An arginine on a beta strand stands out in this site, a charged side chain near a largely nonpolar stretch of leucine, methionine and alanine. It belongs to the target, an effector-binding transcription activator from Rhodospirillum rubrum (possibly one domain of it), and the binder was a nanobody. All structures and outcomes here were computed, by predicting each complex and scoring its interface.

Target sequence: MPALDVRPLPAMIFASLRHIGPYGEAGETFRKITDWAVSEGVMTPETQILGLSYDDPKTTPAEILRYDACVTLKTPVALPPGMQLMALPACSWVMMTHKGPYETMGETFTKLYAALAEHPTLVPIATGAIEIYVNDPATTAPADLITELGVAVLEGADGF

Starting nanobody, numbered sequentially along the chain: QVQLQESGGGLEQPGGSLRLSCATSGVLSSFHNVGWYRQAPGKQRELVATFIQSSFAFYADFVEGRFTISRDNAKNTVYLQMNGLRPEDTAVYYCHAQRTDEWTYDTEDYWGQGTQVTVSS

Modelled complex:
């Protein structure tokens, strides 16, 4: 098993739209928030498009799965109704790169959680799992899609 | 119906200070987000400072450490202390509060009437 990629990430501020239902059906929610971000002029080269998933689809009925489609913000404007301003605090994340179709991300998450479960000191934080969409599905073949997956963690001795 | 009432705006010199207050008719901790936006003529309404998720304070980059958001939960009041004022801070300042349904994130947004801050050139 290769060493886990553990990264400190700074606090993130983002605009968020919630999707309730199967995670694979979040595409329209991403379209809505990215269209808003473009129309408002808040997209920059540093902007990240990300998802937060809060429920295990193996144990939670598909119709109540919670997912947030998010756009990171540097200088937020007033958000339209239905869009929430959210934050994640600065902390450490275990990251694993997923290369391939979005439909197979579950396999990469399984590897990430298995490796984390074997780690002697890292403990996951219940903040949702992150999916950072690196390249554009409109211009990238499914086999070449890159998504960075992550779970927030605390070091056992570092939690102060 | 939640009502927000701003006060504390006015005319100030460059480098001066003002303290804005926003009294809320609801319980302050019931809002997921509460804070301050501003709008100068011909510009979009932009975030100045806000409490996010009831506890995390965020400041726009242009604040540059000059403003401090604070709150008094017993008085259901949010404050913006504005120091080092510049002519470009001239705007109407709005109190904003957001309540969110915990499942769907459907939002209810409440805005005050605004208070004018004018910094002379």
């Amino acid at each position: 098993m290769p060493a886990l990629d553990v990264r400190p990430l700074p606090a993130m501020i983002f605009a968020s739209l919630r999707h309730i239902g199967p995670y694979g059906e979040a595409g329209e929610t991403f379209r809505k928030i990215t269209d808003w971000a473009v129309s408002e002029g808040v997209m920059t080269p540093e902007t990240q498009i990300l998802g937060l998933s809060y429920d295990d689809p193996k144990t939670t009925p598909a119709e109540i799965l919670r997912y947030d489609a998010c756009v990171t913000l540097k200088t937020p404007v007033a958000l339209p109704p239905g869009m929430q301003l959210m934050a994640l605090p600065a902390c450490s994340w275990v990251m694993m790169t997923h290369k391939g179709p979005y439909e197979t991300m579950g396999e990469t998450f399984t590897k990430l959680y298995a490796a984390l479960a074997e780690h002697p000191t890292l403990v996951p934080i219940a903040t949702g799992a992150i999916e950072i969409y690196v390249n554009d599905p409109a211009t990238t073949a499914p086999a070449d899609l890159i998504t960075e997956l992550g779970v927030a963690v605390l070091e056992g001795a570092d939690g102060f | 119906q939640v009502q927000l009432q701003e006060s504390g705006g006015g005319l100030e010199q460059p480098g001066g200070s003002l303290r804005l207050s926003c009294a809320t008719s609801g319980v302050l901790s019931s809002f997921h987000n509460v804070g301050w936006y501003r709008q100068a003529p011909g510009k979009q309404r932009e975030l100045v400072a806000t409490f996010i998720q009831s506890s995390f304070a965020f400041y726009a980059d242009f604040v540059e450490g000059r403003f401090t958001i604070s709150r008094d939960n017993a008085k259901n009041t949010v404050y913006l202390q504005m120091n080092g004022l510049r002519p470009e801070d001239t705007a109407v300042y709005y109190c904003h509060a957001q309540r969110t349904d915990e499942w769907t994130y459907d939002t209810e947004d409440y805005w005050g009437q605004g208070t004018q801050v004018t910094v002379s050139s």

In the starting model, the nanobody's CDR2 lay against target residues Leu85 to Ala87, its CDR3 reached target Arg18 and Gly82 to Gln84, and its framework met the target loop from Pro76 to Ala78. Each step was made on the template, the best design up to that point.

## Step 1: T50L

The CDR2 swap T50L was predicted to weaken binding. Binder Thr50 had only grazed target Leu85, and with leucine the nanobody could not be placed reliably. There may have been too little room for the larger side chain.

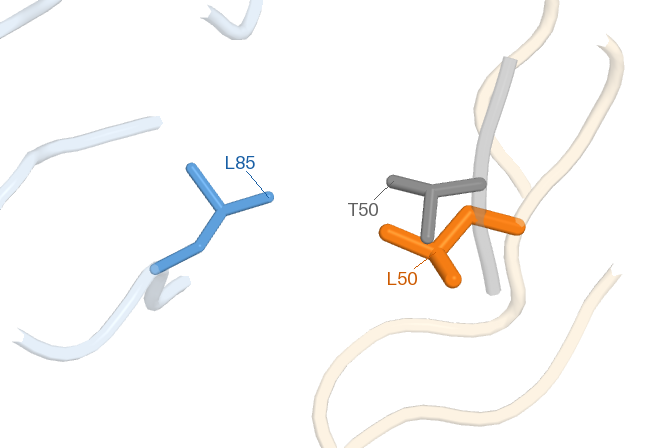
T50L beside target Leu85, with the old side chain gray, the new one orange and target residues blue. Here and below, any dashes link polar atoms that lie close in one sampled model; some don't hold up in repeat predictions, and the text doesn't count them.

## Step 2: T104M/D109F

T104M/D109F, in CDR3, scored far below the template. Binder Thr104 had made no lasting contact and Asp109 had just brushed target Pro81. Such sparse contacts did not explain why the variant had no dependable binding mode.

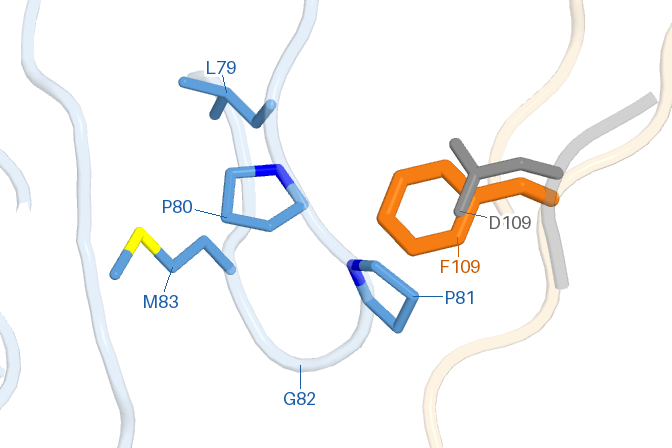
D109F beside target residues Leu79 to Met83.

## Step 3: T104S/T107N

With T104S/T107N, predicted affinity was much lower. Binder Thr107 had rested on target Gly82 and hydrogen-bonded to its backbone, whereas the variant's placement was uncertain. Asparagine may have fitted this spot poorly, though either swap could have contributed.

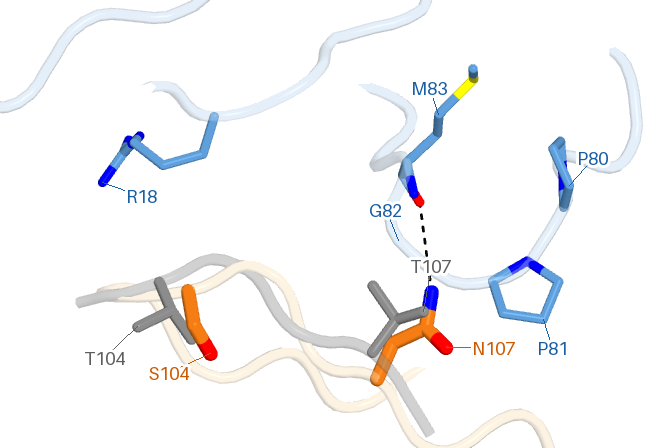
T104S/T107N with target Arg18 and Pro80 to Met83.

## Step 4: F56K/W103S/Y105M

The modelled interface deteriorated sharply under F56K/W103S/Y105M. Binder Phe56 had covered target Ala87, Trp103 had skimmed target Ile64, and Tyr105 had lain against target Arg18 and hydrogen-bonded to it. No convincing complex emerged. Putting a charge on a nonpolar patch and removing the tyrosine hydroxyl were both plausible costs.

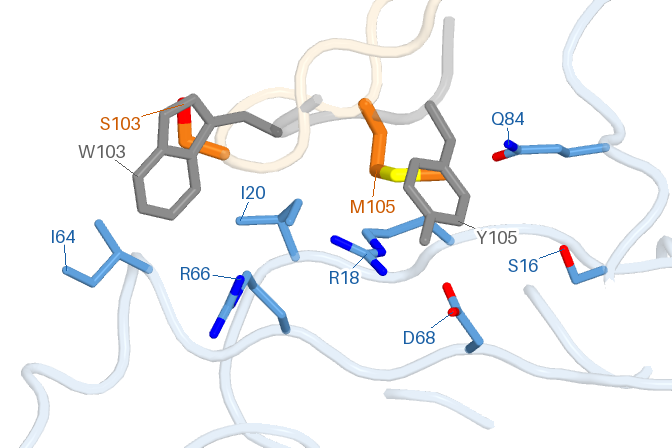
W103S/Y105M among target residues including Arg18, Ile64 and Asp68.

## Step 5: F56W/Q98L

F56W/Q98L was predicted to weaken binding greatly, and left the nanobody's position unresolved. Binder Gln98 had touched target Gln84 and hydrogen-bonded to the Met83 backbone, a bond that leucine's side chain cannot make. Tryptophan may also have been too bulky over target Ala87.

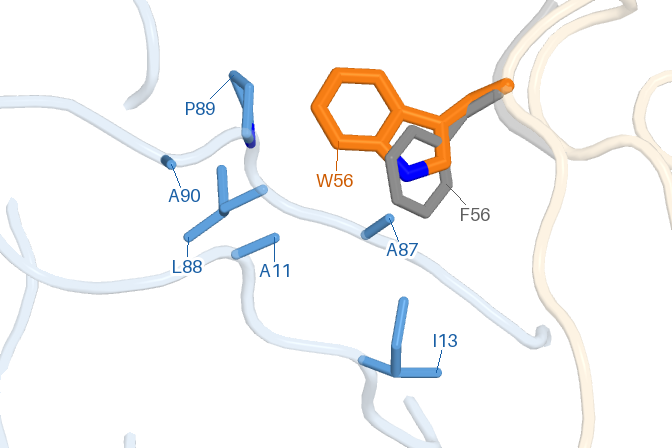
F56W, laid onto the earlier design's pose, near target Ile13 and Ala87 to Ala90.

## Step 6: F58N

On its own, F58N scored far below the template. Binder Phe58 had sat against target Ile13 and Pro76, and with asparagine no trustworthy arrangement was found. A small polar amide probably could not replace a ring on these two nonpolar side chains.

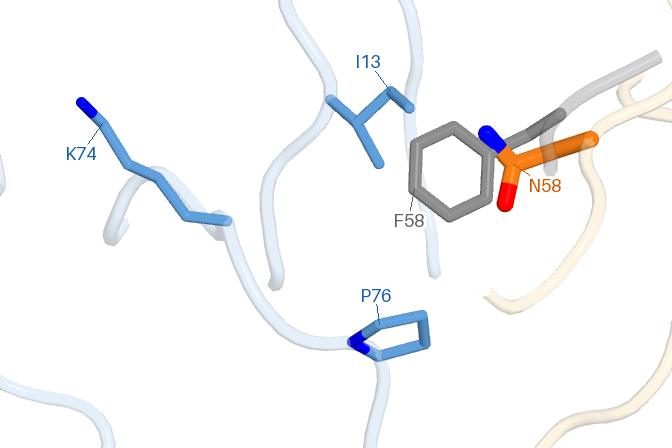
F58N with target Ile13, Lys74 and Pro76.

## Step 7: F56M

F56M raised predicted affinity and became the template. Where binder Phe56 had contacted only target Ala87, methionine reached Pro89 as well. Its flexible, nonpolar chain likely followed this surface more closely than a rigid ring.

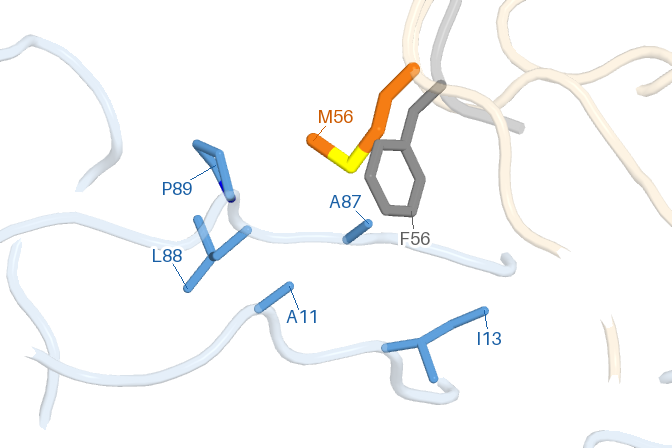
F56M near target Ile13, Ala87, Leu88 and Pro89.

## Step 8: T107N

T107N, now made alone, lowered predicted affinity. Binder residue 107 traded its hydrogen bond to the target Gly82 backbone for contact with Gln84. Farther away, framework Gln44, Arg45 and Leu47 lost their hydrogen bonds to target Glu40, Ala78 and Pro76, suggesting that the swap disturbed how the whole nanobody sat.

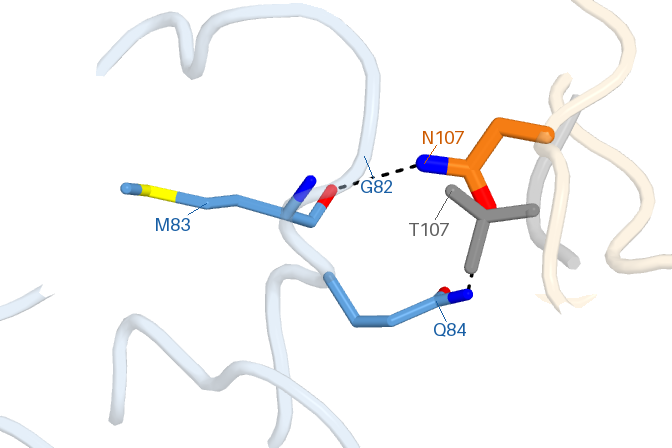
T107N beside target Gly82, Met83 and Gln84.

## Step 9: Y59L

Y59L scored about level with the template and was not kept. Neither tyrosine nor leucine at this CDR2 position made a persistent target contact, which fitted the neutral result.

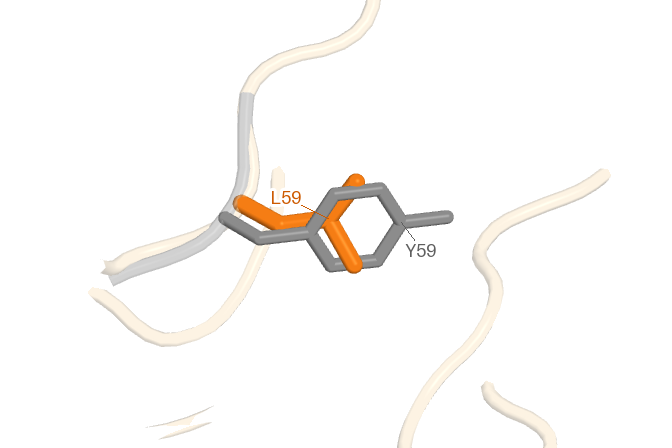
Y59L, with no target residue close enough to be drawn.

## Step 10: N33Q/I52Y

Predicted affinity fell steeply with N33Q/I52Y. Binder Asn33 had hydrogen-bonded to the target Leu85 backbone, while Ile52 had nestled among target Ile13, Leu85, Met86 and Ala87. The variant could not be positioned with confidence, perhaps because tyrosine overfilled that space or the longer glutamine misplaced its amide.

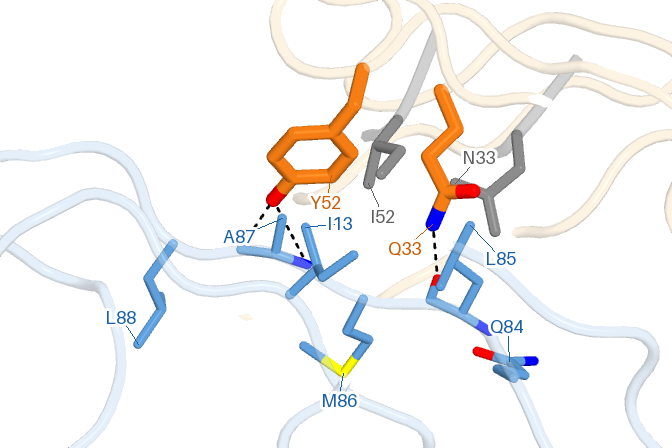
N33Q/I52Y with target Ile13 and Gln84 to Leu88.

## Step 11: N33F/Y105M

N33F/Y105M scored far below the template and gave no reliable complex. It removed both the binder amide bonded to target Leu85 and the binder ring lying on target Arg18. Their separate costs were unknown, and phenylalanine's bulk may have added another.

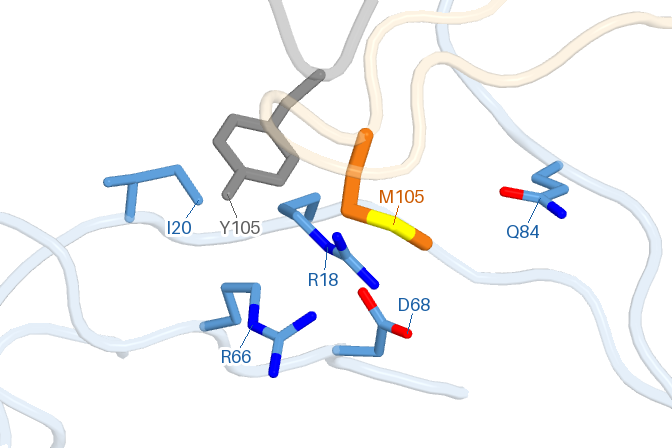
Y105M, laid onto the earlier design's pose, near target Arg18, Asp68 and Gln84.

## Step 12: Y59L/W103Y/T107I

The modelled interface improved with Y59L/W103Y/T107I, and all three swaps were carried forward. Binder residues 59 and 103 had no stable target contact before or after. Binder Ile107 gave up threonine's hydrogen bond but lay against target Gly82 and Gln84. That packing may have helped, although the swap was never tested alone.

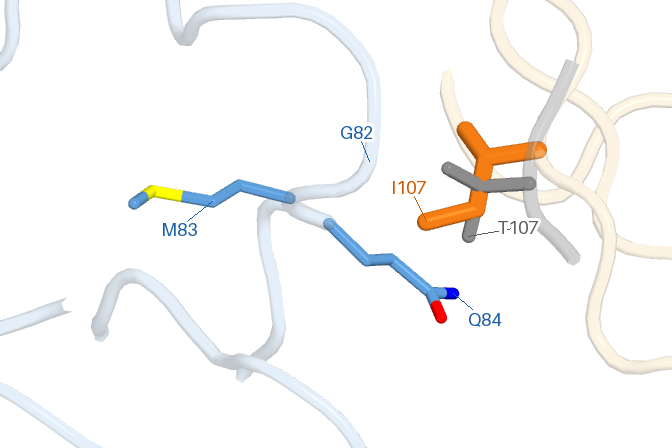
T107I beside target Gly82, Met83 and Gln84.

## Step 13: N33T/E102D

N33T/E102D was predicted to strengthen binding and became the template. Binder Thr33 only brushed target Leu85, losing asparagine's hydrogen bond, and Asp102 came into faint contact with target Arg18 and Arg66, whose charge complements its own.

The nanobody also shifted. Its His32 took over the bond to the target Leu85 backbone and met Gln84, and its Leu47 reached target Val77. Meanwhile framework Gln44 lost its bond to target Glu40, and Arg45 let go of target Ala78. The gain may have come from this reseating more than from either new side chain directly.

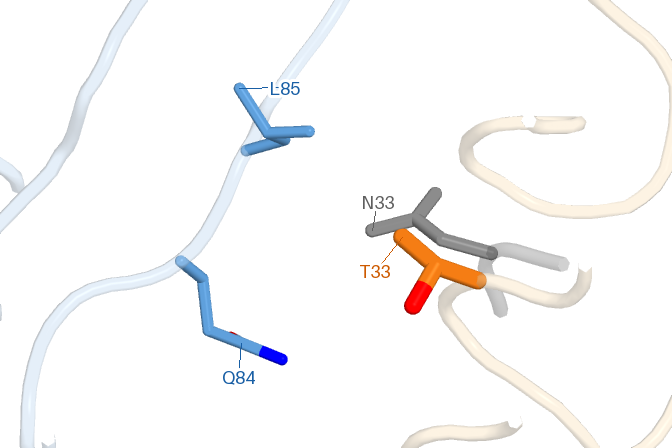
N33T beside target Gln84 and Leu85.

## Step 14: T100A/I107V

T100A/I107V scored below the template. Binder Thr100 had touched and hydrogen-bonded to target Gln84, which alanine scarcely reached, and Val107 kept target Gly82 but lost Gln84. Framework bonds to target Glu40 and Ala78 returned, while other contacts went, including binder Phe58 with target Ala87. Uncovering Gln84 from two positions at once was a possible cause.

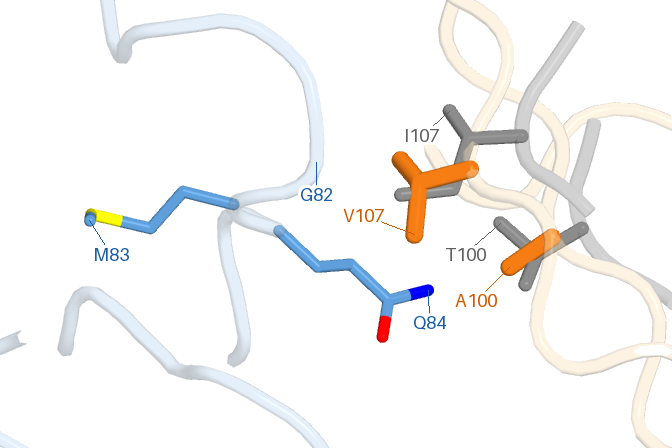
T100A/I107V with target Gly82, Met83 and Gln84.

## Step 15: T100L/I107S

Predicted affinity was higher with T100L/I107S, which became the template. Binder Leu100 stayed against target Gln84 without threonine's hydrogen bond, while Ser107 only grazed it. Binder His32 moved its packing from target Gln84 to Met86, and binder Tyr103 gained contact with target Ile20 and a backbone hydrogen bond to Arg18. Together, the swaps apparently let CDR3 settle onto the target's strands.

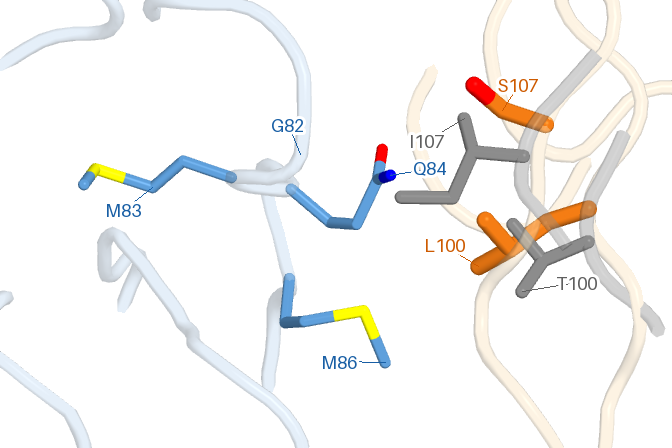
T100L/I107S with target Gly82 to Gln84 and Met86.

## Step 16: L100Y

L100Y made the modelled interface deteriorate severely. Binder Tyr100 kept leucine's contact with target Gln84 and added Met86, so the contacts did not account for the drop. Touching more of the target did not guarantee a better fit.

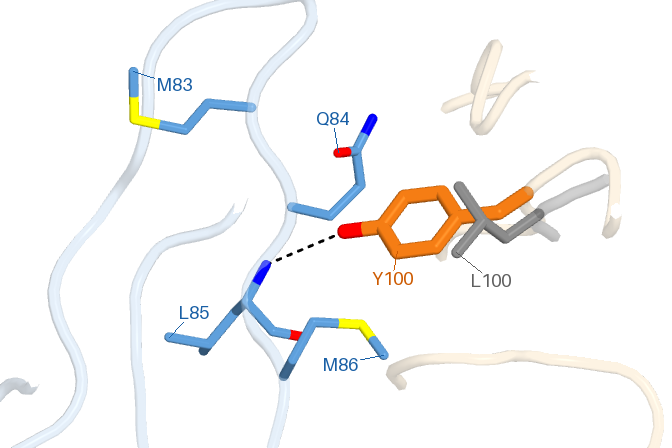
L100Y beside target Met83 to Met86.

## Step 17: L59T

L59T left predicted affinity essentially unchanged, and the template stayed. Both binder side chains merely skimmed target Thr75 and Pro76. Binder Asp61 gained a backbone hydrogen bond to target Thr75, while binder Met56 lost touch with target Leu88.

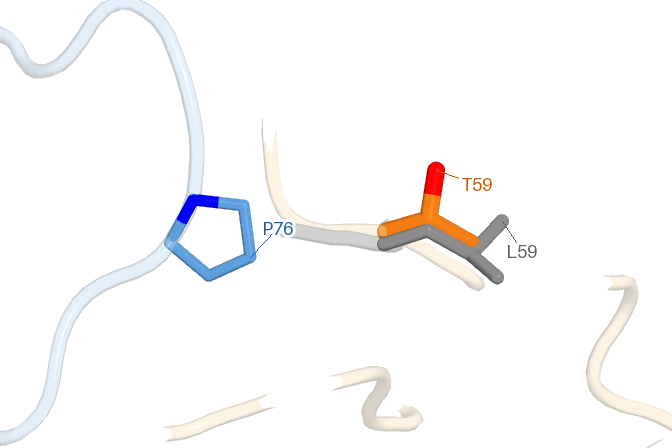
L59T beside target Pro76.

## Step 18: I52P

I52P was predicted to weaken binding drastically. Binder Ile52 had spanned target Leu85, Met86 and Ala87, and the proline variant found no credible placement. Proline offers less reach and constrains the backbone, so it may have both thinned the packing and distorted CDR2.

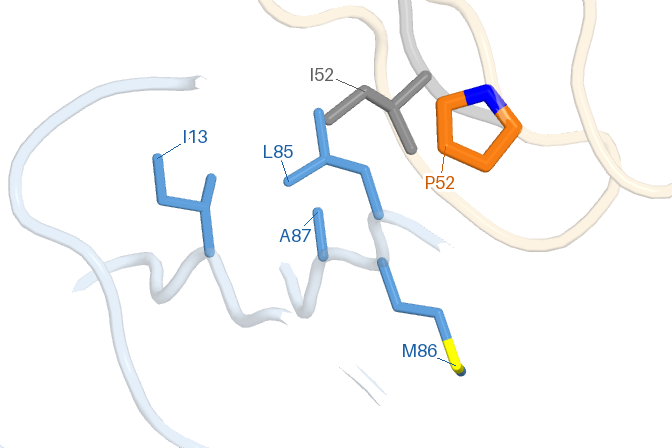
I52P with target Ile13 and Leu85 to Ala87.

## What this target wants

The best design came from step 15 and scored far above the start, with a confidently predicted interface. It carried N33T/F56M/Y59L/T100L/E102D/W103Y/T107S.

Final sequence: QVQLQESGGGLEQPGGSLRLSCATSGVLSSFHTVGWYRQAPGKQRELVATFIQSSMAFLADFVEGRFTISRDNAKNTVYLQMNGLRPEDTAVYYCHAQRLDDYTYDSEDYWGQGTQVTVSS

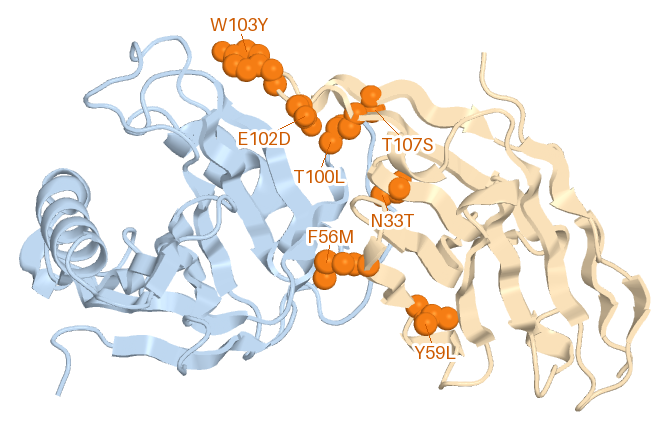
The whole final complex, with the target pale blue, the binder pale orange and side chains that differ from the start as orange spheres.

The predictions favored nonpolar cover for the target surface formed by Ile13, Pro76 and Leu85 to Pro89. Binder Ile52, flexible Met56 and aromatic Phe58 supplied it, with framework Leu47 alongside on target Pro76 and Val77. Binder His32 and Gln53 added hydrogen bonds to the target backbone at Leu85 and Ala87.

On the polar side, the favored design used tyrosines, which can both pack and hydrogen-bond. Binder Tyr105 engaged target Arg18, Asp68, Gln84 and Met86, while Tyr103 lay on target Ile20 and Arg66 and, like binder Asp102, made a backbone hydrogen bond to Arg18. Target Gln84 was held by a hydrogen bond from binder Gln98 and by aliphatic Leu100, paired with a small Ser107. Binder position 59 tolerated tyrosine, leucine and threonine.

Among single binder swaps, the models argued against leucine at 50, proline at 52, asparagine at 58 or 107, and tyrosine at 100. Larger residues at 33, tyrosine at 52, lysine or tryptophan at 56, and replacement of Gln98 or Tyr105 also looked best avoided, though these were tried only in combination.